Minibinder variants against a putative lumazine-binding protein

The target is a putative lumazine-binding protein from Verrucomicrobiales.

Target sequence: MRQLSALLLSMLLLSCSQASPADEDAISSFLNRYFSTWSAKDMTGYSGCFHPKARISFVGASGQMDSQGLTEFIHGQTLGHERSPVPMTEVPTDMKITGDERVAQAAVRWKLTKGRETVTGTDYFTLVKTGEGWKIASLVFYND

Starting binder sequence: MSEEQKEFVRRLKEAAKNGDREGWRKTIIEMKESGLFTKEEILELASEQEQGTFIGSDVIEEEL

Backbone model:
């Protein structure tokens, strides 16, 4: 009786919101590519990280939100690179990944370097597994 | 910079911090119409105040 209950509980815990090690590795590699394509100004590769129906939302300090579809978001990011007088790099500094083989979530701390300036913040991703691999369905982010 | 010019810069910074695209647009339009700034000055100040969010970059293209 108690051994059956412990086995059922263990099976339930294993099935809840825990990605496999292989899925976590794939998602981590995917998220590293997300940051590296942006930093390299590879806007085609960067755009390819997103599901075509993705929503991207910036959360302001007061809780106001600016939400965009993919086309508008990529256009703004491209213009931001073009108008910067210095190269910009953005690297992840911490990743926490949860979910399963169909849908995952990641909380990613990042650091942006723009010349002598730095900005930090957090990206909250919802990822979906497609026939072409993992894609971003939703990005909600803020700066510190 | 004059006090009036500093107030415009403060408005840009606040709009960027809050994700306020409409406030950003209004401020850019008023800066342009004020005659207090060249186009190049507005571009530079806007780039400085976005702080890497780029939330207003398409507004700059549209209004300048």
């Amino acid at each position: 009786m108690r051994q059956l209950s412990a086995l059922l509980l263990s099976m339930l815990l294993l099935s809840c919101s825990q990605a496999s090690p292989a899925d976590e590795d794939a998602i981590s590699s995917f998220l590293n590519r997300y940051f590296s394509t942006w930093s390299a100004k590879d806007m085609t590769g960067y755009s390819g990280c997103f599901h075509p129906k993705a929503r991207i939302s910036f959360v302001g300090a007061s809780g106001q939100m600016d939400s965009q579809g993919l086309t508008e978001f990529i256009h703004g990011q491209t213009l931001g690179h073009e108008r910067s007088p210095v190269p910009m790099t953005e690297v992840p500094t911490d990743m926490k990944i949860t979910g399963d083989e169909r849908v995952a979530q990641a909380a990613v701390r990042w650091k942006l370097t723009k010349g002598r300036e730095t900005v930090t913040g957090t990206d909250y991703f919802t990822l979906v597994k497609t026939g072409e691999g993992w894609k971003i369905a939703s990005l909600v982010f803020y700066n510190d | 910079m004059s006090e009036e010019q500093k107030e415009f810069v403060r408005r840009l910074k606040e709009a960027a911090k809050n994700g306020d695209r409409e406030g950003w647009r209004k401020t850019i339009i008023e800066m342009k119409e004020s005659g207090l700034f060249t186009k190049e000055e507005i571009l530079e100040l806007a780039s400085e105040q976005e702080q890497g969010t780029f939330i207003g970059s398409d507004v700059i293209e549209e209004e300048l």

All structures and effects on binding here are computed from a model's assessment of the interface, not measured.

1. The starting binder is the first template, the design that is mutated and used for comparison. This variant combines F54G and E61N. Binder F54, in a loop, rests against target W38, G80 and M88, while E61, in helix 4, hydrogen-bonds to target H75 and touches L79. The double substitution reduces predicted affinity for the target. No reliable bound structure emerges. Losing the aromatic ring is a plausible cause, but the two mutations cannot be separated here.

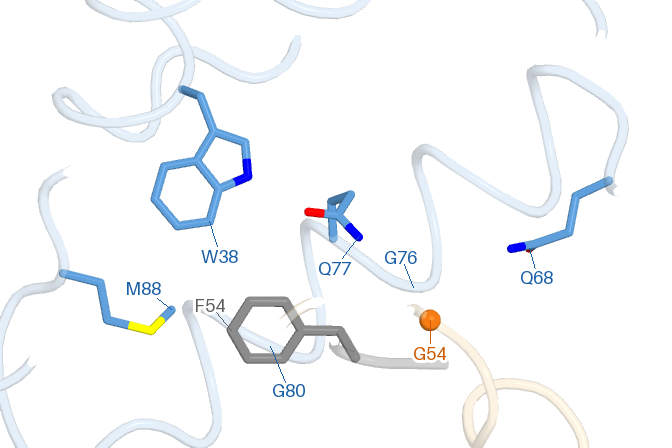
F54G near target W38, G80 and M88, with the old side chain gray, the new residue orange and target residues blue. These views use one predicted model apiece and draw its polar contacts as dashes; the text counts only contacts that most of the models share.

2. D58P replaces a helix 4 aspartate that only grazes target Q68, H75, L79 and R83. The mutation makes predicted binding weaker. The binder's placement becomes uncertain, and the aspartate's faint contacts do not explain the loss.

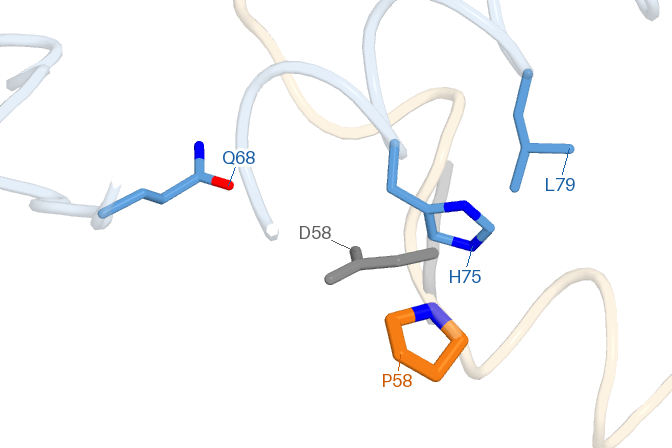
D58P beside target Q68, H75 and L79.

3. N18H and Q51L come together. Binder N18, in helix 1, lightly brushes target F58, G60, A61, S62 and Q64, and loop residue Q51 has a backbone hydrogen bond with target N143. The prediction for the pair: a worse binder. With no dependable model of the complex, neither mutation can be singled out.

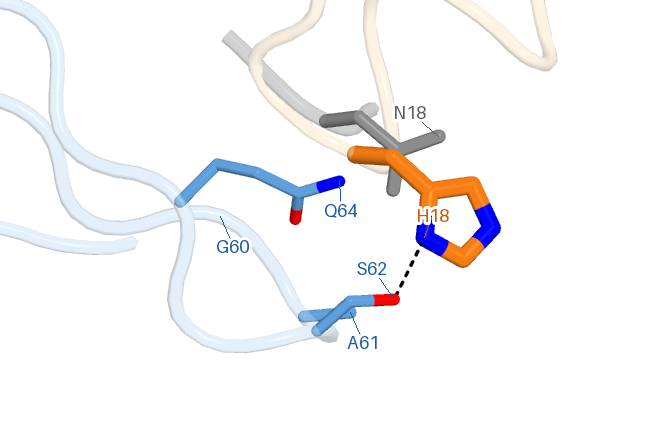
N18H beside target G60, A61, S62 and Q64.

4. R21E reverses the charge of a helix 2 arginine that lies against target D66 and forms a salt bridge with it. Versus the template, R21E is predicted to bind far worse. Its new contacts are unresolved, but a carboxylate facing D66 would probably turn attraction into repulsion.

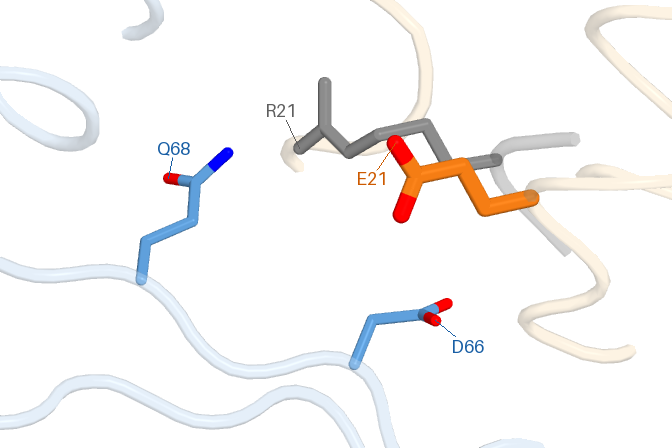
R21E with target D66 and Q68.

5. R21Q gives the same partner of target D66 a neutral amide. The substitution greatly reduces predicted affinity. The model again settles on no clear arrangement. Glutamine carries no charge to repel D66, so losing the arginine appears costly in itself.

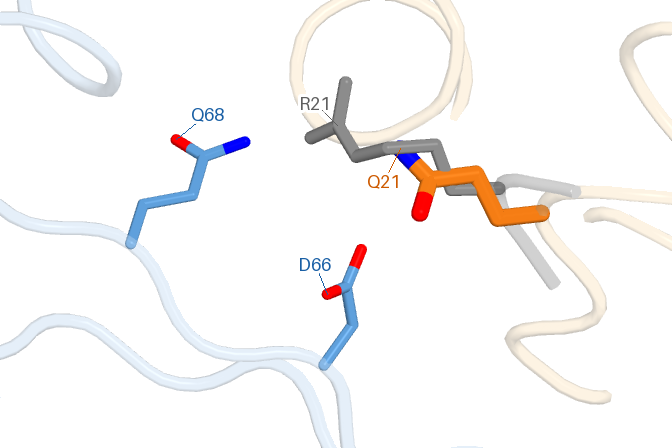
R21Q with target D66 and Q68.

6. R21N places a shorter amide opposite target D66. This makes computed binding much weaker. The complex is poorly defined, and asparagine presumably lacks both the charge and the reach that let arginine pair with D66.

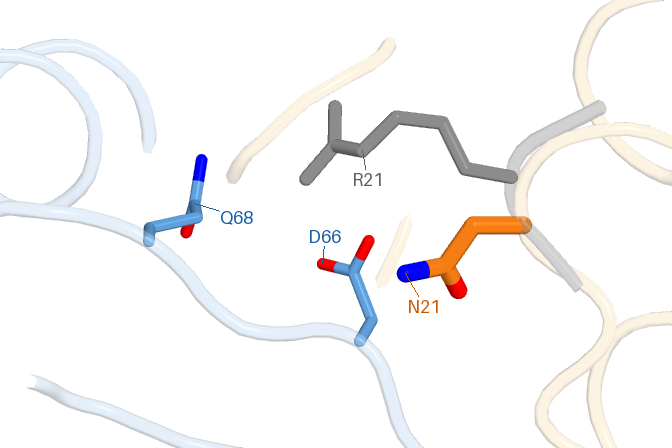
R21N laid onto the template's pose, near target D66 and Q68.

7. T53D changes a binder loop threonine that sits against target F58. The expected result: a worse binder. No trustworthy structure is available, but the likely difficulty is stripping water from a carboxylate beside an aromatic ring, which offers no compensating charge.

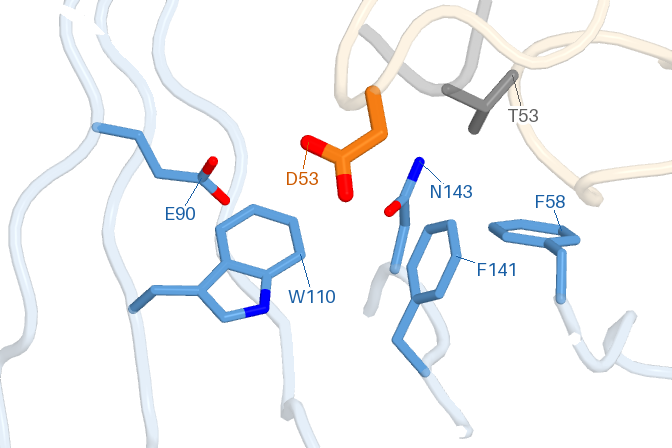
T53D among target F58, W110, F141 and N143.

8. N18R joins R21N, adding an arginine at the binder's loose contact around target A61 and removing the one paired with target D66. Compared with the template, the variant is predicted to bind far worse. It cannot be placed reliably. R21N alone suffices for a large loss, and N18R evidently does not rescue it.

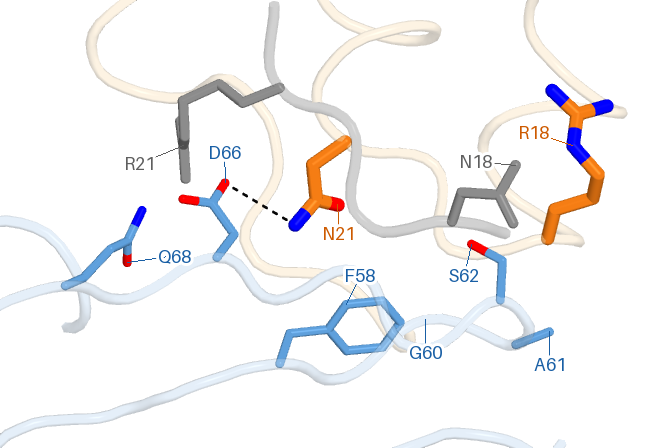
N18R and R21N with target F58, A61, S62 and D66.

9. D58M returns to the helix 4 aspartate that skims target Q68, H75, L79 and R83. The substitution enhances predicted affinity, and this variant becomes the template. M58 settles against target E72 and G76. Binder R21 adds a salt bridge to target E72 and binder F54 reaches target G76, although binder S47 loses its hydrogen bond to target K114. An uncharged side chain probably suits this helix surface better than an acid near E72.

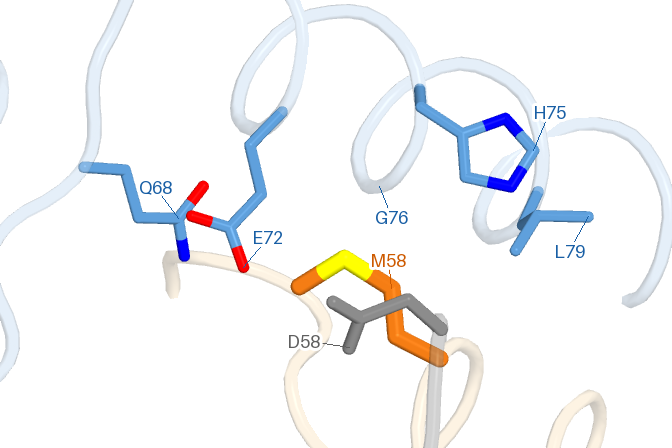
D58M beside target E72, H75, G76 and L79.

10. I55V trims a carbon from a binder loop isoleucine touching target D66. The mutation makes predicted binding much weaker. The binder shifts, leaving V55 in marginal contact with target F58. Binder F54 leaves target G76, G80 and M88, while new contacts form from binder R21 to target D66 and from binder S47 and E61 to target R83. Isoleucine's bulk may keep the loop, and thus F54, seated.

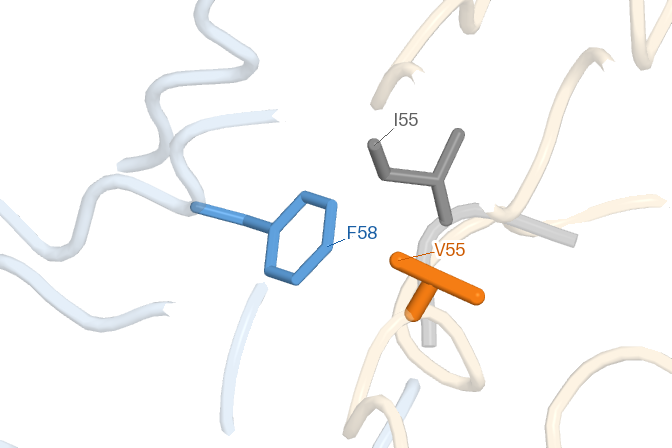
I55V near target F58, with the old binder laid onto the new pose.

11. G19A adds a methyl group to a binder loop glycine that scarcely meets target F58, G60 and D66. The prediction: essentially no change in binding, so the template keeps glycine. A19 fits against target F58, Q64 and M65, but that added contact apparently brings little by itself.

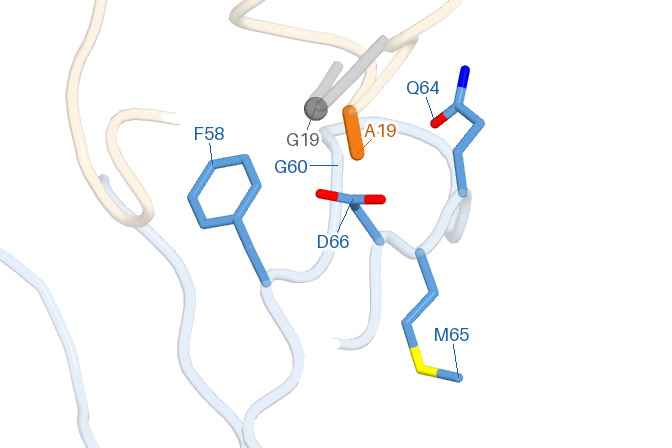
G19A beside target F58, Q64 and M65.

12. N18L replaces an asparagine that, in the current template, hydrogen-bonds to the backbone and side chain of target S62. Versus the template, N18L is expected to bind far worse. The bound geometry is unclear. Leucine's side chain cannot make these hydrogen bonds, which likely accounts for the loss.

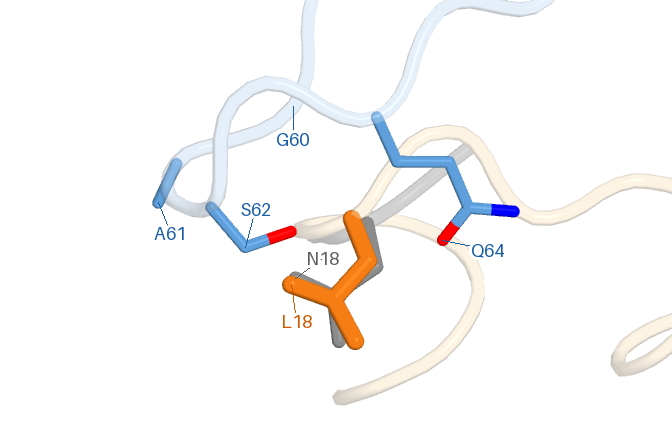
N18L beside target A61, S62 and Q64.

13. I55V is paired with M58P, altering the binder's loop contact with target D66 and its helix 4 contact with target E72 and G76. Together the substitutions sharply reduce predicted affinity. No convincing complex results. Since I55V alone is very damaging, this variant says little about the proline.

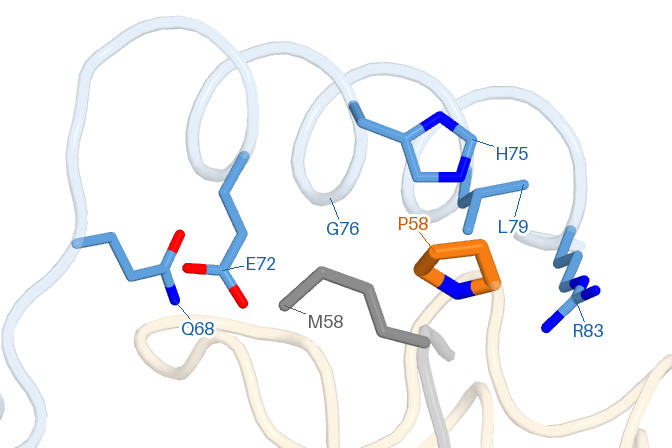
M58P laid onto the template's pose, near target E72, H75 and G76.

14. G19A is combined with L43V. Binder G19 lies at the fringe of target F58, G60 and D66, and L43, in helix 3, has no persistent target contact. The pair makes predicted binding stronger, and both mutations join M58 in the template. A19 meets target F58 and M65, while V43 still lacks a steady partner. Binder Q51 gains contact with target F58, and binder T53 trades that contact for hydrogen bonds to target D66 and Q68. Because G19A alone is neutral, L43V appears to matter, alone or with A19, though its own contacts do not show how.

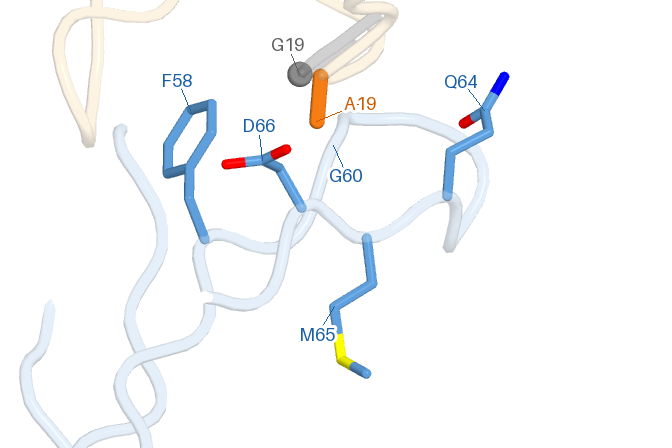
G19A with target F58, Q64, M65 and D66.

15. R21H and I55Y put rings in place of the arginine bridging target D66 and E72 and the isoleucine resting on D66. The computed result: a far worse binder. H21 hardly reaches target D66, and Y55 only brushes D66 and Q68. Binder A19 loses target M65, and binder T53 exchanges target Q68 and F141 for a backbone hydrogen bond with Q77. Mostly uncharged histidine probably cannot replace the salt bridges, though tyrosine may also fit poorly.

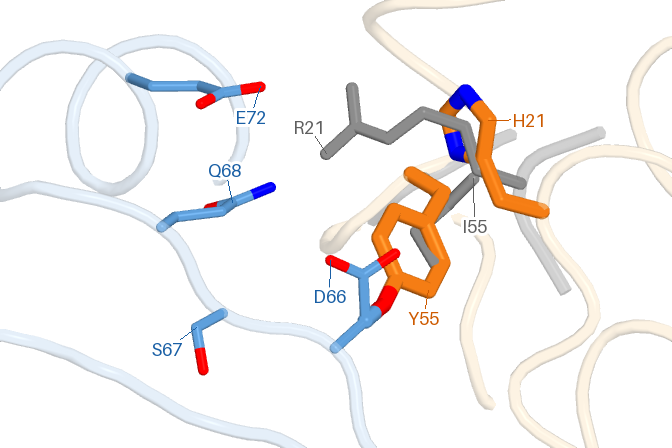
R21H and I55Y with target D66, Q68 and E72.

16. M58P alone replaces the methionine lying against target E72 and G76. Versus the template, M58P is predicted to bind better, and it is carried forward. P58 keeps those partners and adds target H75. Binder A19 and V43 gain target Q64 and R83, respectively, and binder Q51 swaps target F58 for a backbone hydrogen bond with N143. Binder T53 gives up its bonds to target D66 and Q68. Proline often suits the start of a helix and may fit compactly here. Given the loss in variant 2, its benefit seems to depend on A19, V43 or both.

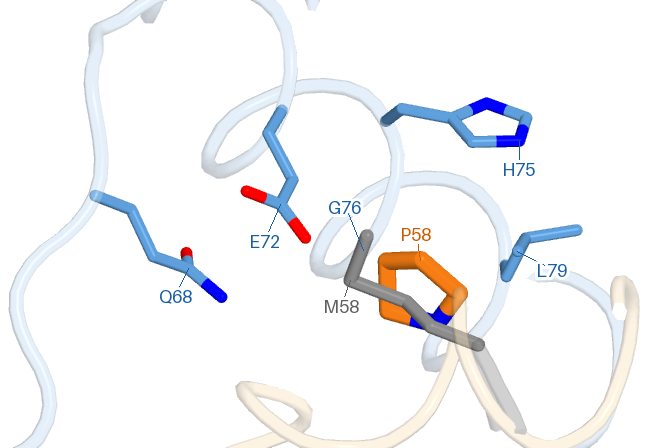
M58P beside target E72, H75 and G76.

17. E61D shortens the helix 4 glutamate that hydrogen-bonds to target H75 and leans on L79. The substitution reduces predicted affinity. D61 instead forms a salt bridge with target R83. Binder P58 gains target L79, but binder I55 loses a backbone hydrogen bond with target Q68. With the charge unchanged, glutamate's reach is probably what counts.

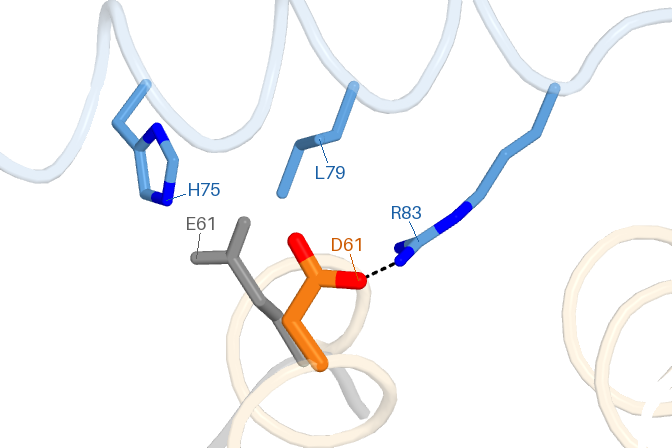
E61D with target H75, L79 and R83.

18. F54T puts a small polar residue in place of the loop phenylalanine nestled among target W38, Q77, G80 and M88. This makes modelled binding much weaker. T54 hydrogen-bonds to target Q68 and touches F73 and F141. Binder T53 loses target Q77 and F141, and binder I55 loses target F58. Elsewhere, binder N18 gains a hydrogen bond to target Q64, and binder E48 nears the like-charged target E117. The large ring likely anchors the whole loop.

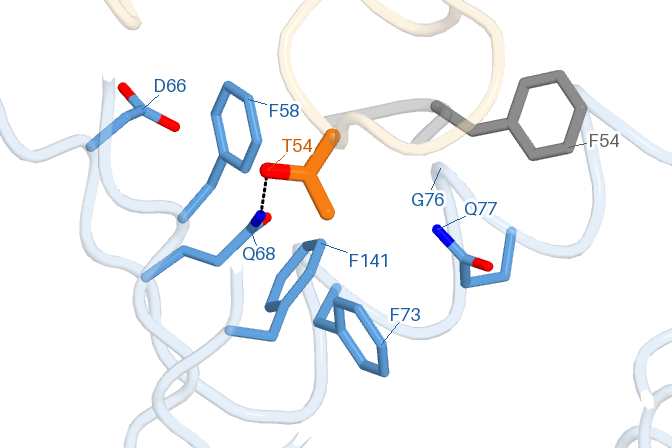
F54T among target Q68, F73, Q77 and F141.

19. P58D restores the starting aspartate where proline contacts target E72, H75 and G76. The prediction: a worse binder. D58 makes only glancing contact with target Q68, H75 and L79. Binder R21 loses its salt bridge to target E72, and binder I55 its backbone hydrogen bond with target Q68. In this background, a nonpolar residue again seems better suited beside E72.

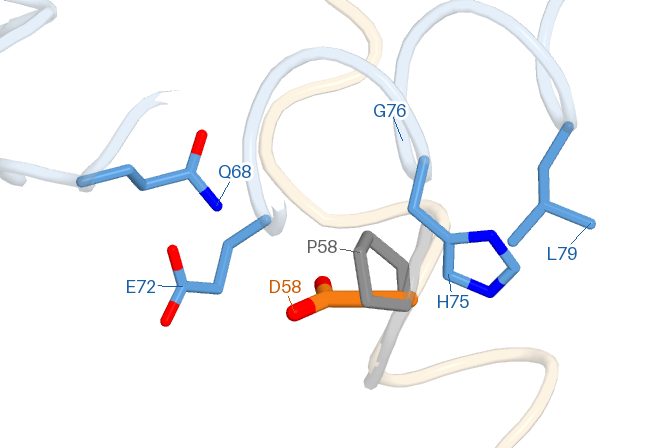
P58D beside target Q68, E72, H75 and L79.

The best design is variant 16, which differs from the start by G19A, L43V and D58P. It is predicted to bind far better than the start, with a confidently modelled interface.

Final binder sequence: MSEEQKEFVRRLKEAAKNADREGWRKTIIEMKESGLFTKEEIVELASEQEQGTFIGSPVIEEEL

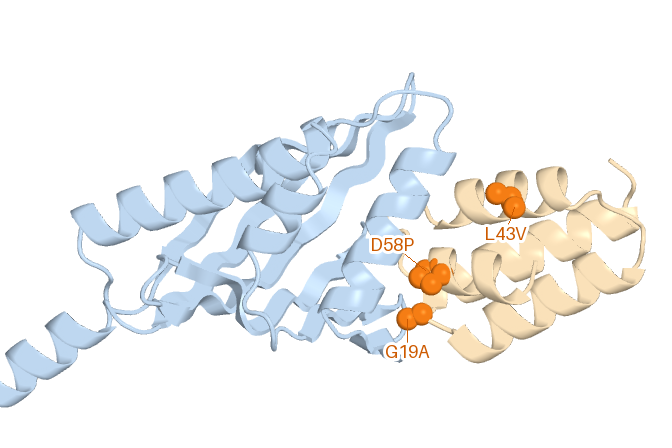
The whole final complex, with the target pale blue, the binder pale orange and side chains that differ from the start as orange spheres.

The predictions favor a binder loop with a large aromatic residue at 54, set against target W38, Q77, G80 and M88. It is flanked by threonine at 53, against target F58 and F141, and isoleucine at 55, against target F58 and D66. They also favor arginine at binder position 21 to pair with target D66 and E72, asparagine at 18 for hydrogen bonding near target S62, and glutamate at 61 to reach target H75 and L79. Binder position 58 does best with a nonpolar residue against target E72 and G76: methionine in the starting background, or proline once A19 and V43 are present.

The binder changes the predictions disfavor are removing or reversing the charge at 21, shrinking F54, I55 or E61, placing aspartate at 53 or 58, and placing leucine at 18.